# Tuning a minibinder against ribonuclease P protein component 2

The target is ribonuclease P protein component 2 from an uncultured archaeon, part of the enzyme that trims precursor tRNAs.

Target sequence: MKSTLAPNWRYVLARARLSPQLEENRFKSELMRALTWQIGVEGIQATQASLISYDAKTGAFVLRCLRGSERRLTASLALIARLGDLPAHLESERISGTVAGLKRKTSKSPA

Starting minibinder, 64 residues: NEEEEEGGKTKEELEEEEEREAREMNSMASSVKRLALMARQTGSPEDMRMYMSLLRAFKKKFLQ

Backbone model:
């Protein structure tokens, strides 16, 4: 289905390295606070950045944003040095128009 | 590949470009954060100037 009326979402797969690992609620609030510090309330509105998922065991998380905003979002993530008072390293790994597309594009998935 | 050409680039080519850009961005951001940490630890005006210069270049390239 090709719909030009729906928002063109993009999904960013990223990894958070911090010690100790944060629980999901704390991670979400500190991440959104750090992003807002980086790009301002206007930046959050323009990107429509939001946390889709977070795996506390691996540090993997997924953000959603509007198409065209992904570079701004991934660059802001990369500059974050702390979540709250915890030193953190956040790096984007992959961007896709779908959550399914965030998996590495190899034959590994089907076999 | 899937051969859906849009704007003269294949899906595979677009994905490779995105991955390359992400690696470049993450590498430069790591350097920015390293300089930020160094400037904070030393308090040196020279280290602060290096940090700010690289941060400015990073923002211009990736954040506008």
């Amino acid at each position: 289905m090709k719909s030009t009326l729906a928002p063109n979402w993009r999904y960013v797969l990223a990894r958070a390295r911090l010690s100790p690992q944060l629980e999901e609620n704390r991670f979400k609030s500190e991440l959104m606070r750090a992003l807002t510090w980086q790009i301002g309330v206007e930046g959050i509105q323009a990107t429509q950045a939001s946390l889709i998922s977070y795996d506390a065991k691996t540090g993997a998380f997924v953000l959603r944003c509007l198409r065209g905003s992904e570079r701004r979002l991934t660059a802001s993530l990369a500059l974050i040095a702390r979540l709250g008072d915890l030193p953190a390293h956040l790096e984007s790994e992959r961007i896709s128009g779908t959550v399914a597309g965030l998996k590495r594009k190899t034959s590994k998935s089907p076999a | 590949n899937e051969e859906e050409e849009e704007g003269g680039k294949t899906k595979e080519e677009l994905e490779e470009e995105e991955e390359r850009e992400a690696r470049e961005m993450n590498s430069m951001a790591s350097s920015v954060k390293r300089l930020a940490l160094m400037a904070r630890q030393t308090g040196s005006p020279e280290d602060m100037r290096m940090y700010m210069s690289l941060l400015r270049a990073f923002k211009k390239k990736f954040l506008q």

The site centers on a target helix carrying R71, R72, T74, A75, A78 and L79, beside a strand that includes E91 through I95. The binder faces it with two helices. All structures and effects described here are computed predictions of the interface, not measurements.

## L to G at position 55

What happens when the binder's L55, which rests against target L79 from the second helix, becomes glycine? The mutation is expected to reduce affinity, so leucine stays. The mutant has no reliable predicted pose. Glycine removes a hydrophobic side chain and tends to loosen helices, and either could matter.

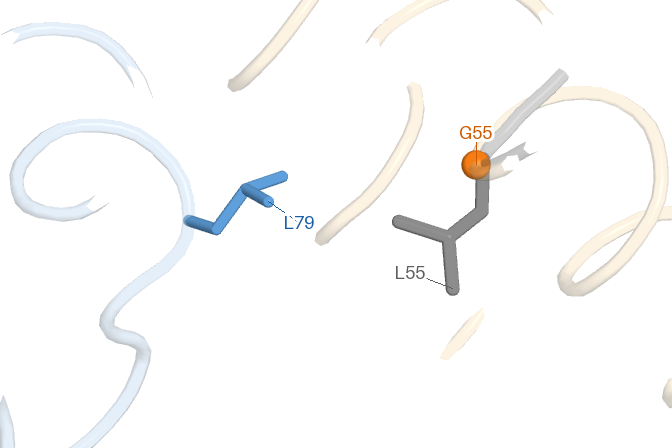
L to G at position 55 near target L79, with the old side chain in gray, the new one in orange and target residues in blue. These views use one predicted model apiece and draw its polar contacts as dashes; a bond that most other predictions lack is treated as absent in the text.

## F to Y at position 58

The binder's F58 lies against target A75 and L79. How does tyrosine compare? It is favored by the calculation and becomes the best design so far. Y58 keeps that packing and adds a hydrogen bond to the backbone of A75, the likely source of the gain.

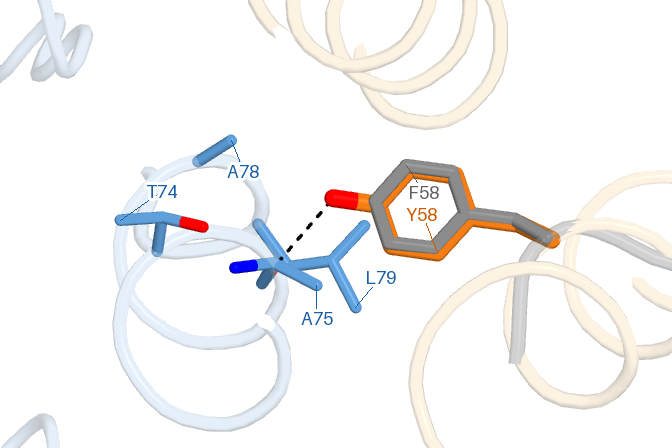
F to Y at position 58, with target T74, A75, A78 and L79.

## F to L at position 62

In this design, the binder's F62 only grazes target R71, R72 and A75. What does leucine do there? It is predicted to be very harmful and is dropped. No convincing pose emerges, so the ring may matter more than its light contacts suggest.

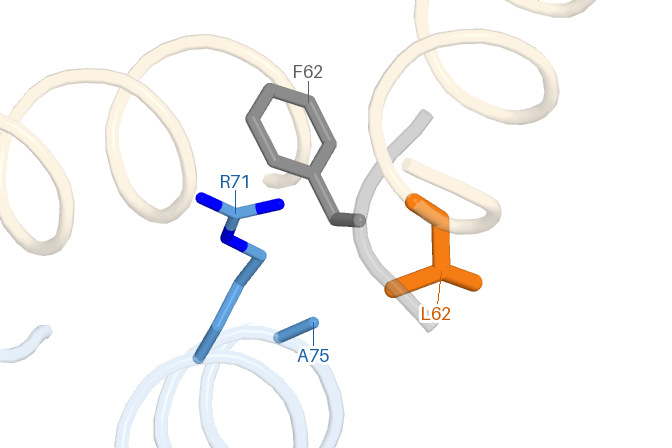
F to L at position 62, with target R71 and A75.

## E to L at position 16

What about leucine for E16, on the binder's first helix and without lasting target contact? The swap is predicted to be harmless but no improvement, and is not kept. L16 stays off the target too.

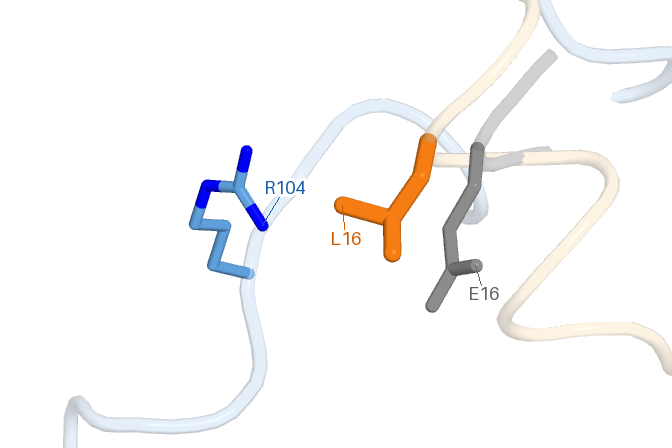
E to L at position 16, with target R104.

## E to Q at position 15

Its neighbor E15 also lacks a stable contact. What follows from removing its charge with glutamine? Predicted affinity hardly moves, and glutamate remains. Q15 brushes target R94 while binder L55 loses touch with target L79, to no clear net effect.

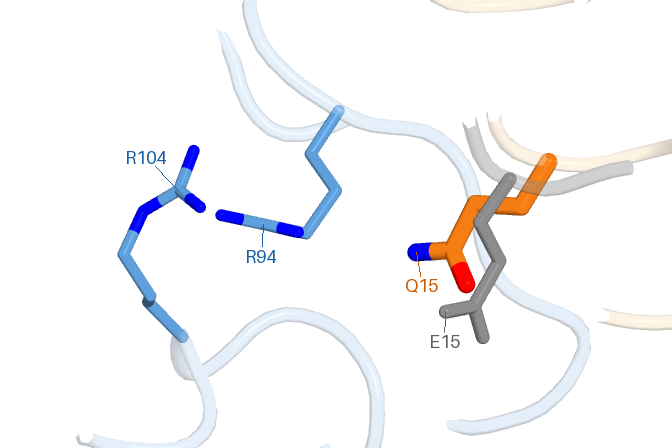
E to Q at position 15, with target R94 and R104.

## F to T at position 62

How does threonine fare in place of the binder's F62, with its light touch on target R71, R72 and A75? It is expected to hurt badly, so phenylalanine stays. Again the complex cannot be modelled with confidence. Threonine and leucine differ in polarity but both lack a ring, which points to size or aromatic character.

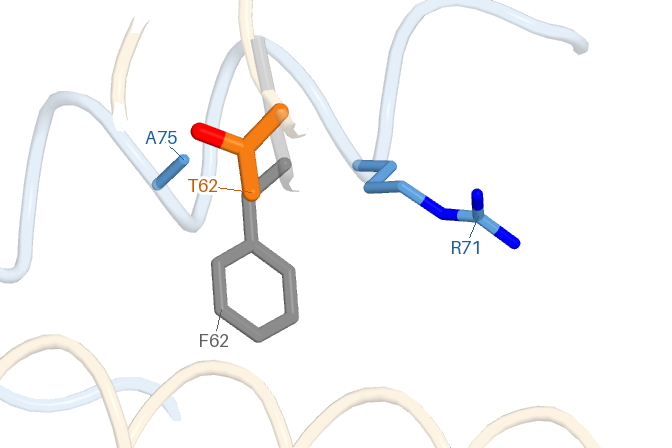
F to T at position 62, with target R71 and A75.

## E to T at position 5

E5 sits in a binder loop with no regular target contact. What does threonine change? The calculation is indifferent, and the mutation is left behind. T5 makes no steady contact either, although binder K33 picks up a hydrogen bond to the backbone of target I80.

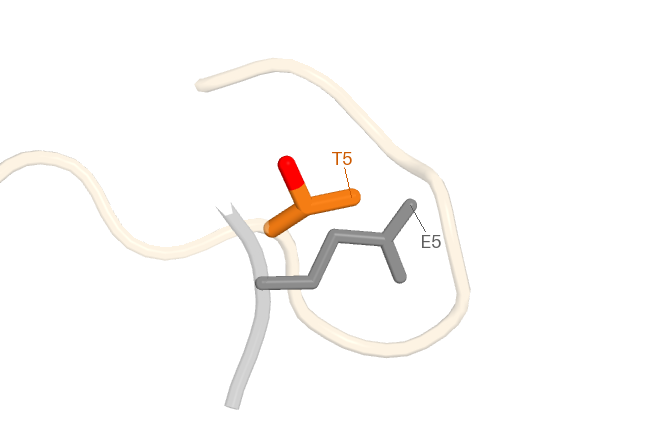
E to T at position 5, with no target residue close enough to draw.

## F to W at position 62

And if the binder's F62, skimming target R71, R72 and A75, becomes tryptophan? This is expected to enhance affinity, and W62 joins Y58 in the best design so far. The larger ring settles against R71, plausibly because a broad aromatic face suits arginine's long, flat-ended side chain. The K33 bond to target I80 also appears, but it brought no clear benefit in the T5 mutant.

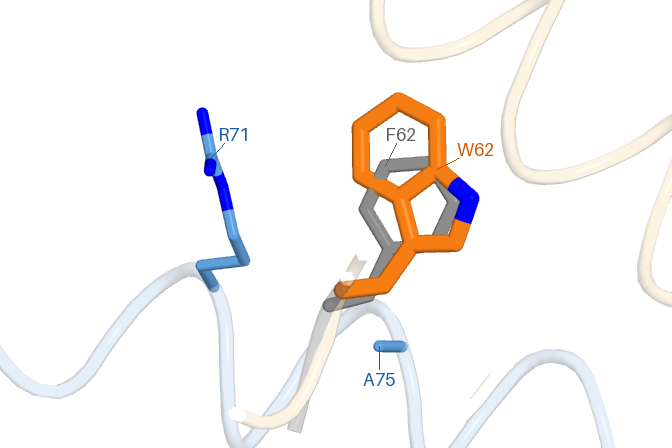
F to W at position 62, with target R71 and A75.

## A to L at position 22

On the binder's first helix, A22 just reaches target S92. What is the effect of leucine? The mutation is predicted to be helpful and is carried forward. L22 packs against target T74, S92, E93, R94 and I95, apparently filling the space between helix and strand. Nearby binder residues engage as well: E15 with target R104, E18 with I95 and E19 with R94.

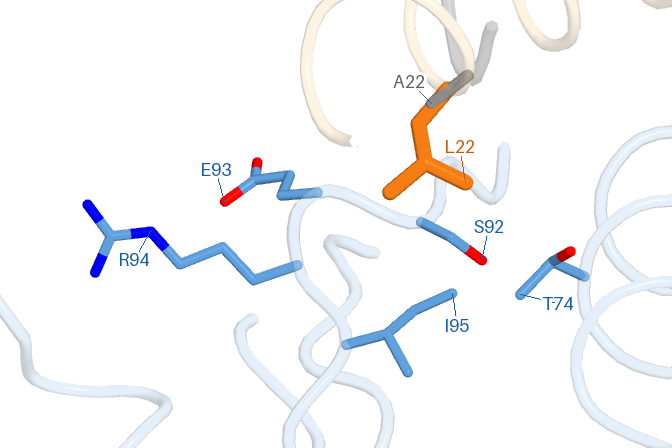
A to L at position 22, with target T74, S92, E93, R94 and I95.

## L to V at position 22

How does valine compare with the binder's L22, which spans target T74 and S92 through I95? It is disfavored by the calculation, and leucine stays. V22 reaches only S92 and E93, and binder E15 stops packing against target R104. Valine is probably too short for the space.

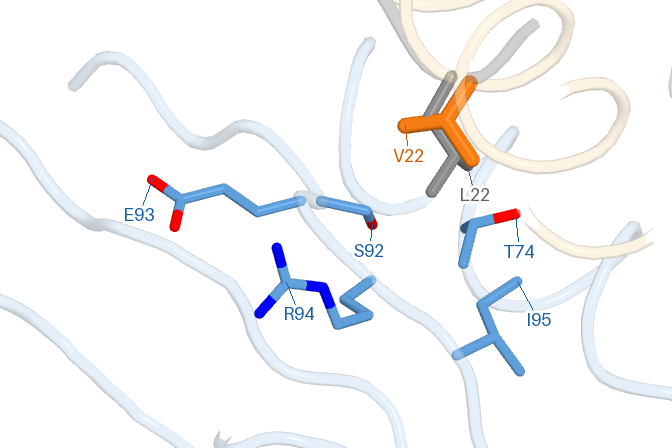
L to V at position 22, with target T74, S92, E93, R94 and I95.

## L to W at position 22

What if tryptophan takes L22's place against target T74 and S92 through I95? It is expected to reduce affinity sharply and is discarded. W22 touches the same residues, and binder L55 regains target L79, but E15 loses its packing and salt bridge with target R104, and E18 leaves I95. The bulky ring may push this stretch of the binder away.

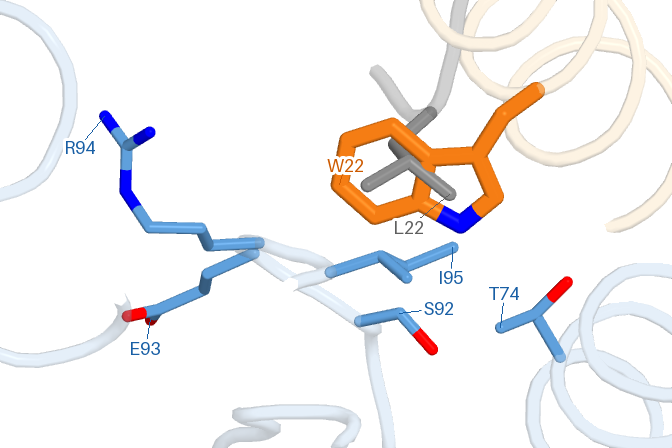
L to W at position 22, with target T74, S92, E93, R94 and I95.

## E to D at position 15

The binder's E15 now packs against target R104 and forms a salt bridge with it. What does aspartate do? It is expected neither to help nor to hurt, so E15 stays. The shorter acid preserves both interactions.

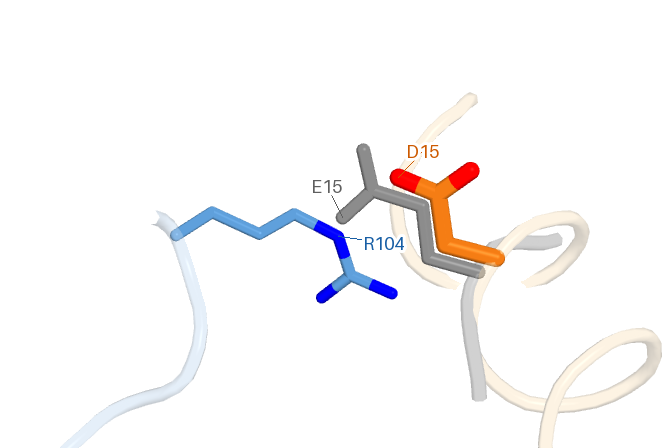
E to D at position 15, with target R104.

## Y to R at position 58

The binder's Y58 covers target A75 and L79 and hydrogen bonds to the A75 backbone. How does arginine perform? The calculation strongly disfavors it, and tyrosine is retained. There is no trustworthy pose to inspect, but a flexible, charged side chain is likely a poor match for this hydrophobic patch.

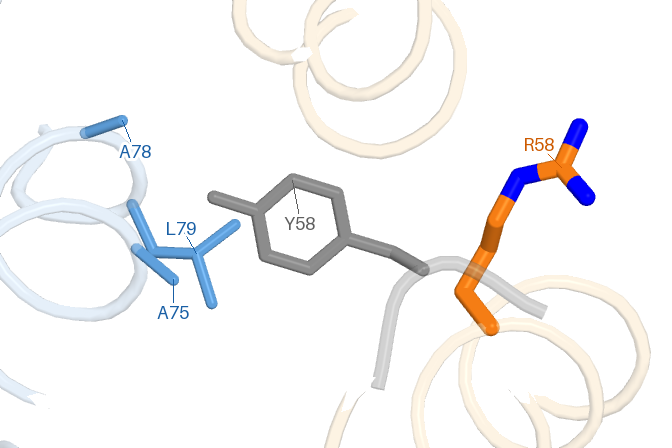
Y to R at position 58, with the mutant laid onto the earlier design's pose beside target A75, A78 and L79.

## M to T at position 25

What comes of threonine at the binder's M25, which leans on target T74 and A75? It is predicted to be harmful, so methionine stays. T25 holds only A75. Binder W62 gains contact with A75, but E15 and E19 lose their packing on target R104 and R94. Methionine's reach probably helps seat the first helix.

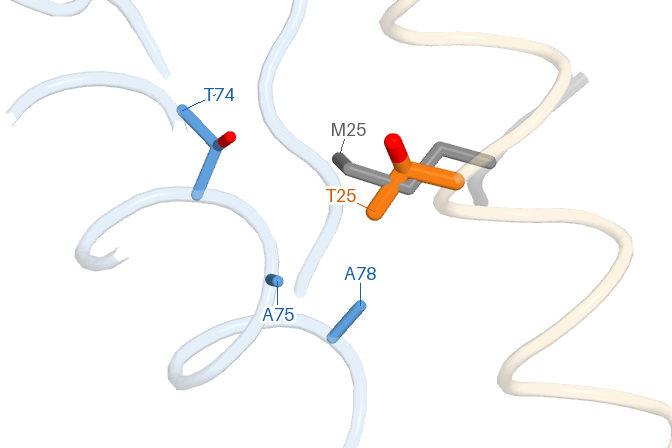
M to T at position 25, with target T74, A75 and A78.

## E to Y at position 15

What happens when tyrosine replaces the binder's E15, packed against and salt-bridged to target R104? Expected affinity is about the same, and the mutation is not adopted. Y15 keeps the packing without the salt bridge, suggesting that the charge pair is dispensable.

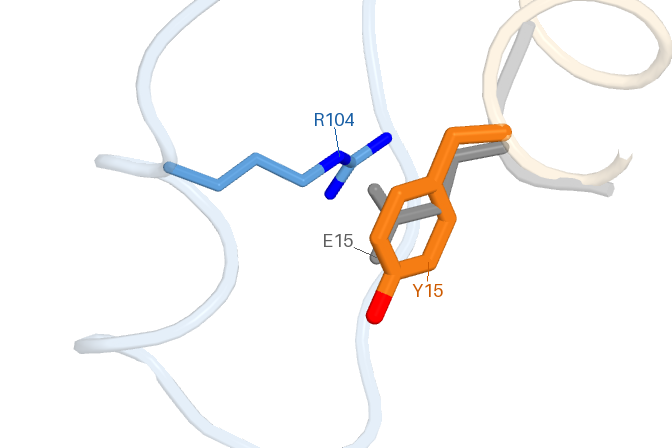
E to Y at position 15, with target R104.

## E to N at position 4

The binder's loop residue E4 makes glancing contact with target P110 and A111. How does asparagine do? The change is predicted to be neutral and is not kept. N4 has no persistent target contact, so that touch seems to count for little.

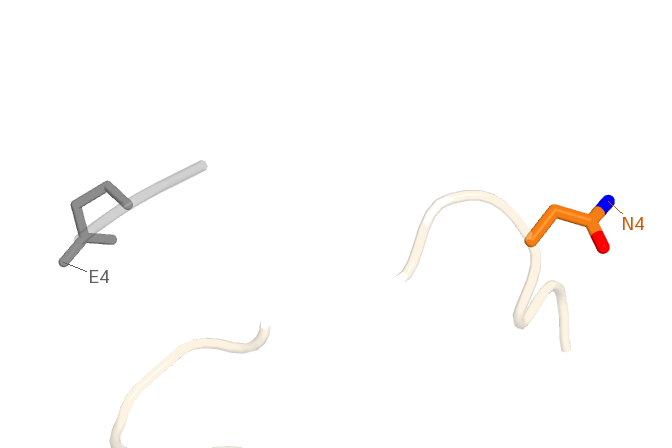
E to N at position 4, with the old binder laid onto the new pose and no target residue close enough to draw.

## The resulting design

The best design overall combines F to Y at position 58, F to W at position 62 and A to L at position 22. It has a confidently modelled interface and is expected to bind much better than the starting design.

Final sequence: NEEEEEGGKTKEELEEEEERELREMNSMASSVKRLALMARQTGSPEDMRMYMSLLRAYKKKWLQ

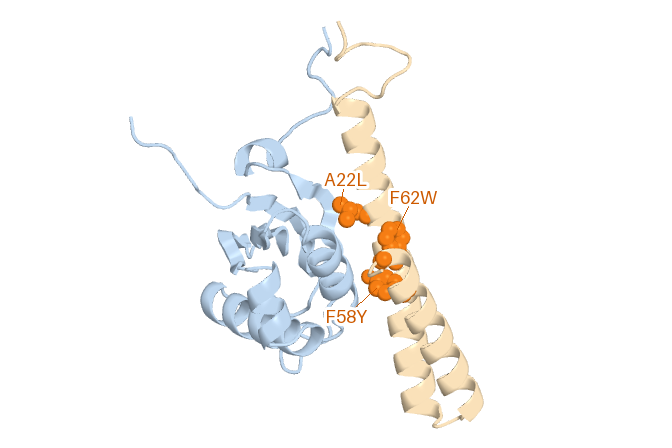
The final complex, with the target in pale blue, the binder in pale orange and the side chains that differ from the start as orange spheres.

## What this target wants

The predictions favor well-fitted hydrophobic side chains along the target helix and its neighboring strand. Binder position 22 does best with leucine, as alanine and valine seem too small and tryptophan too large. Position 25 prefers methionine's reach over T74 and A75. Position 58 favors tyrosine, which both packs and bonds to the A75 backbone, and position 62 favors a large aromatic ring against R71.

Around these, the model shows binder E21 pairing with target R71, E19 with R94 and R104, and N26 and K33 bonding to the target backbone, while A29, V32 and L63 add packing. None of those positions was mutated, so their importance is untested. Positions 4, 5, 15 and 16 tolerate the substitutions tried.

The calculations argue against glycine at 55, arginine at 58, threonine at 25, and leucine or threonine at 62.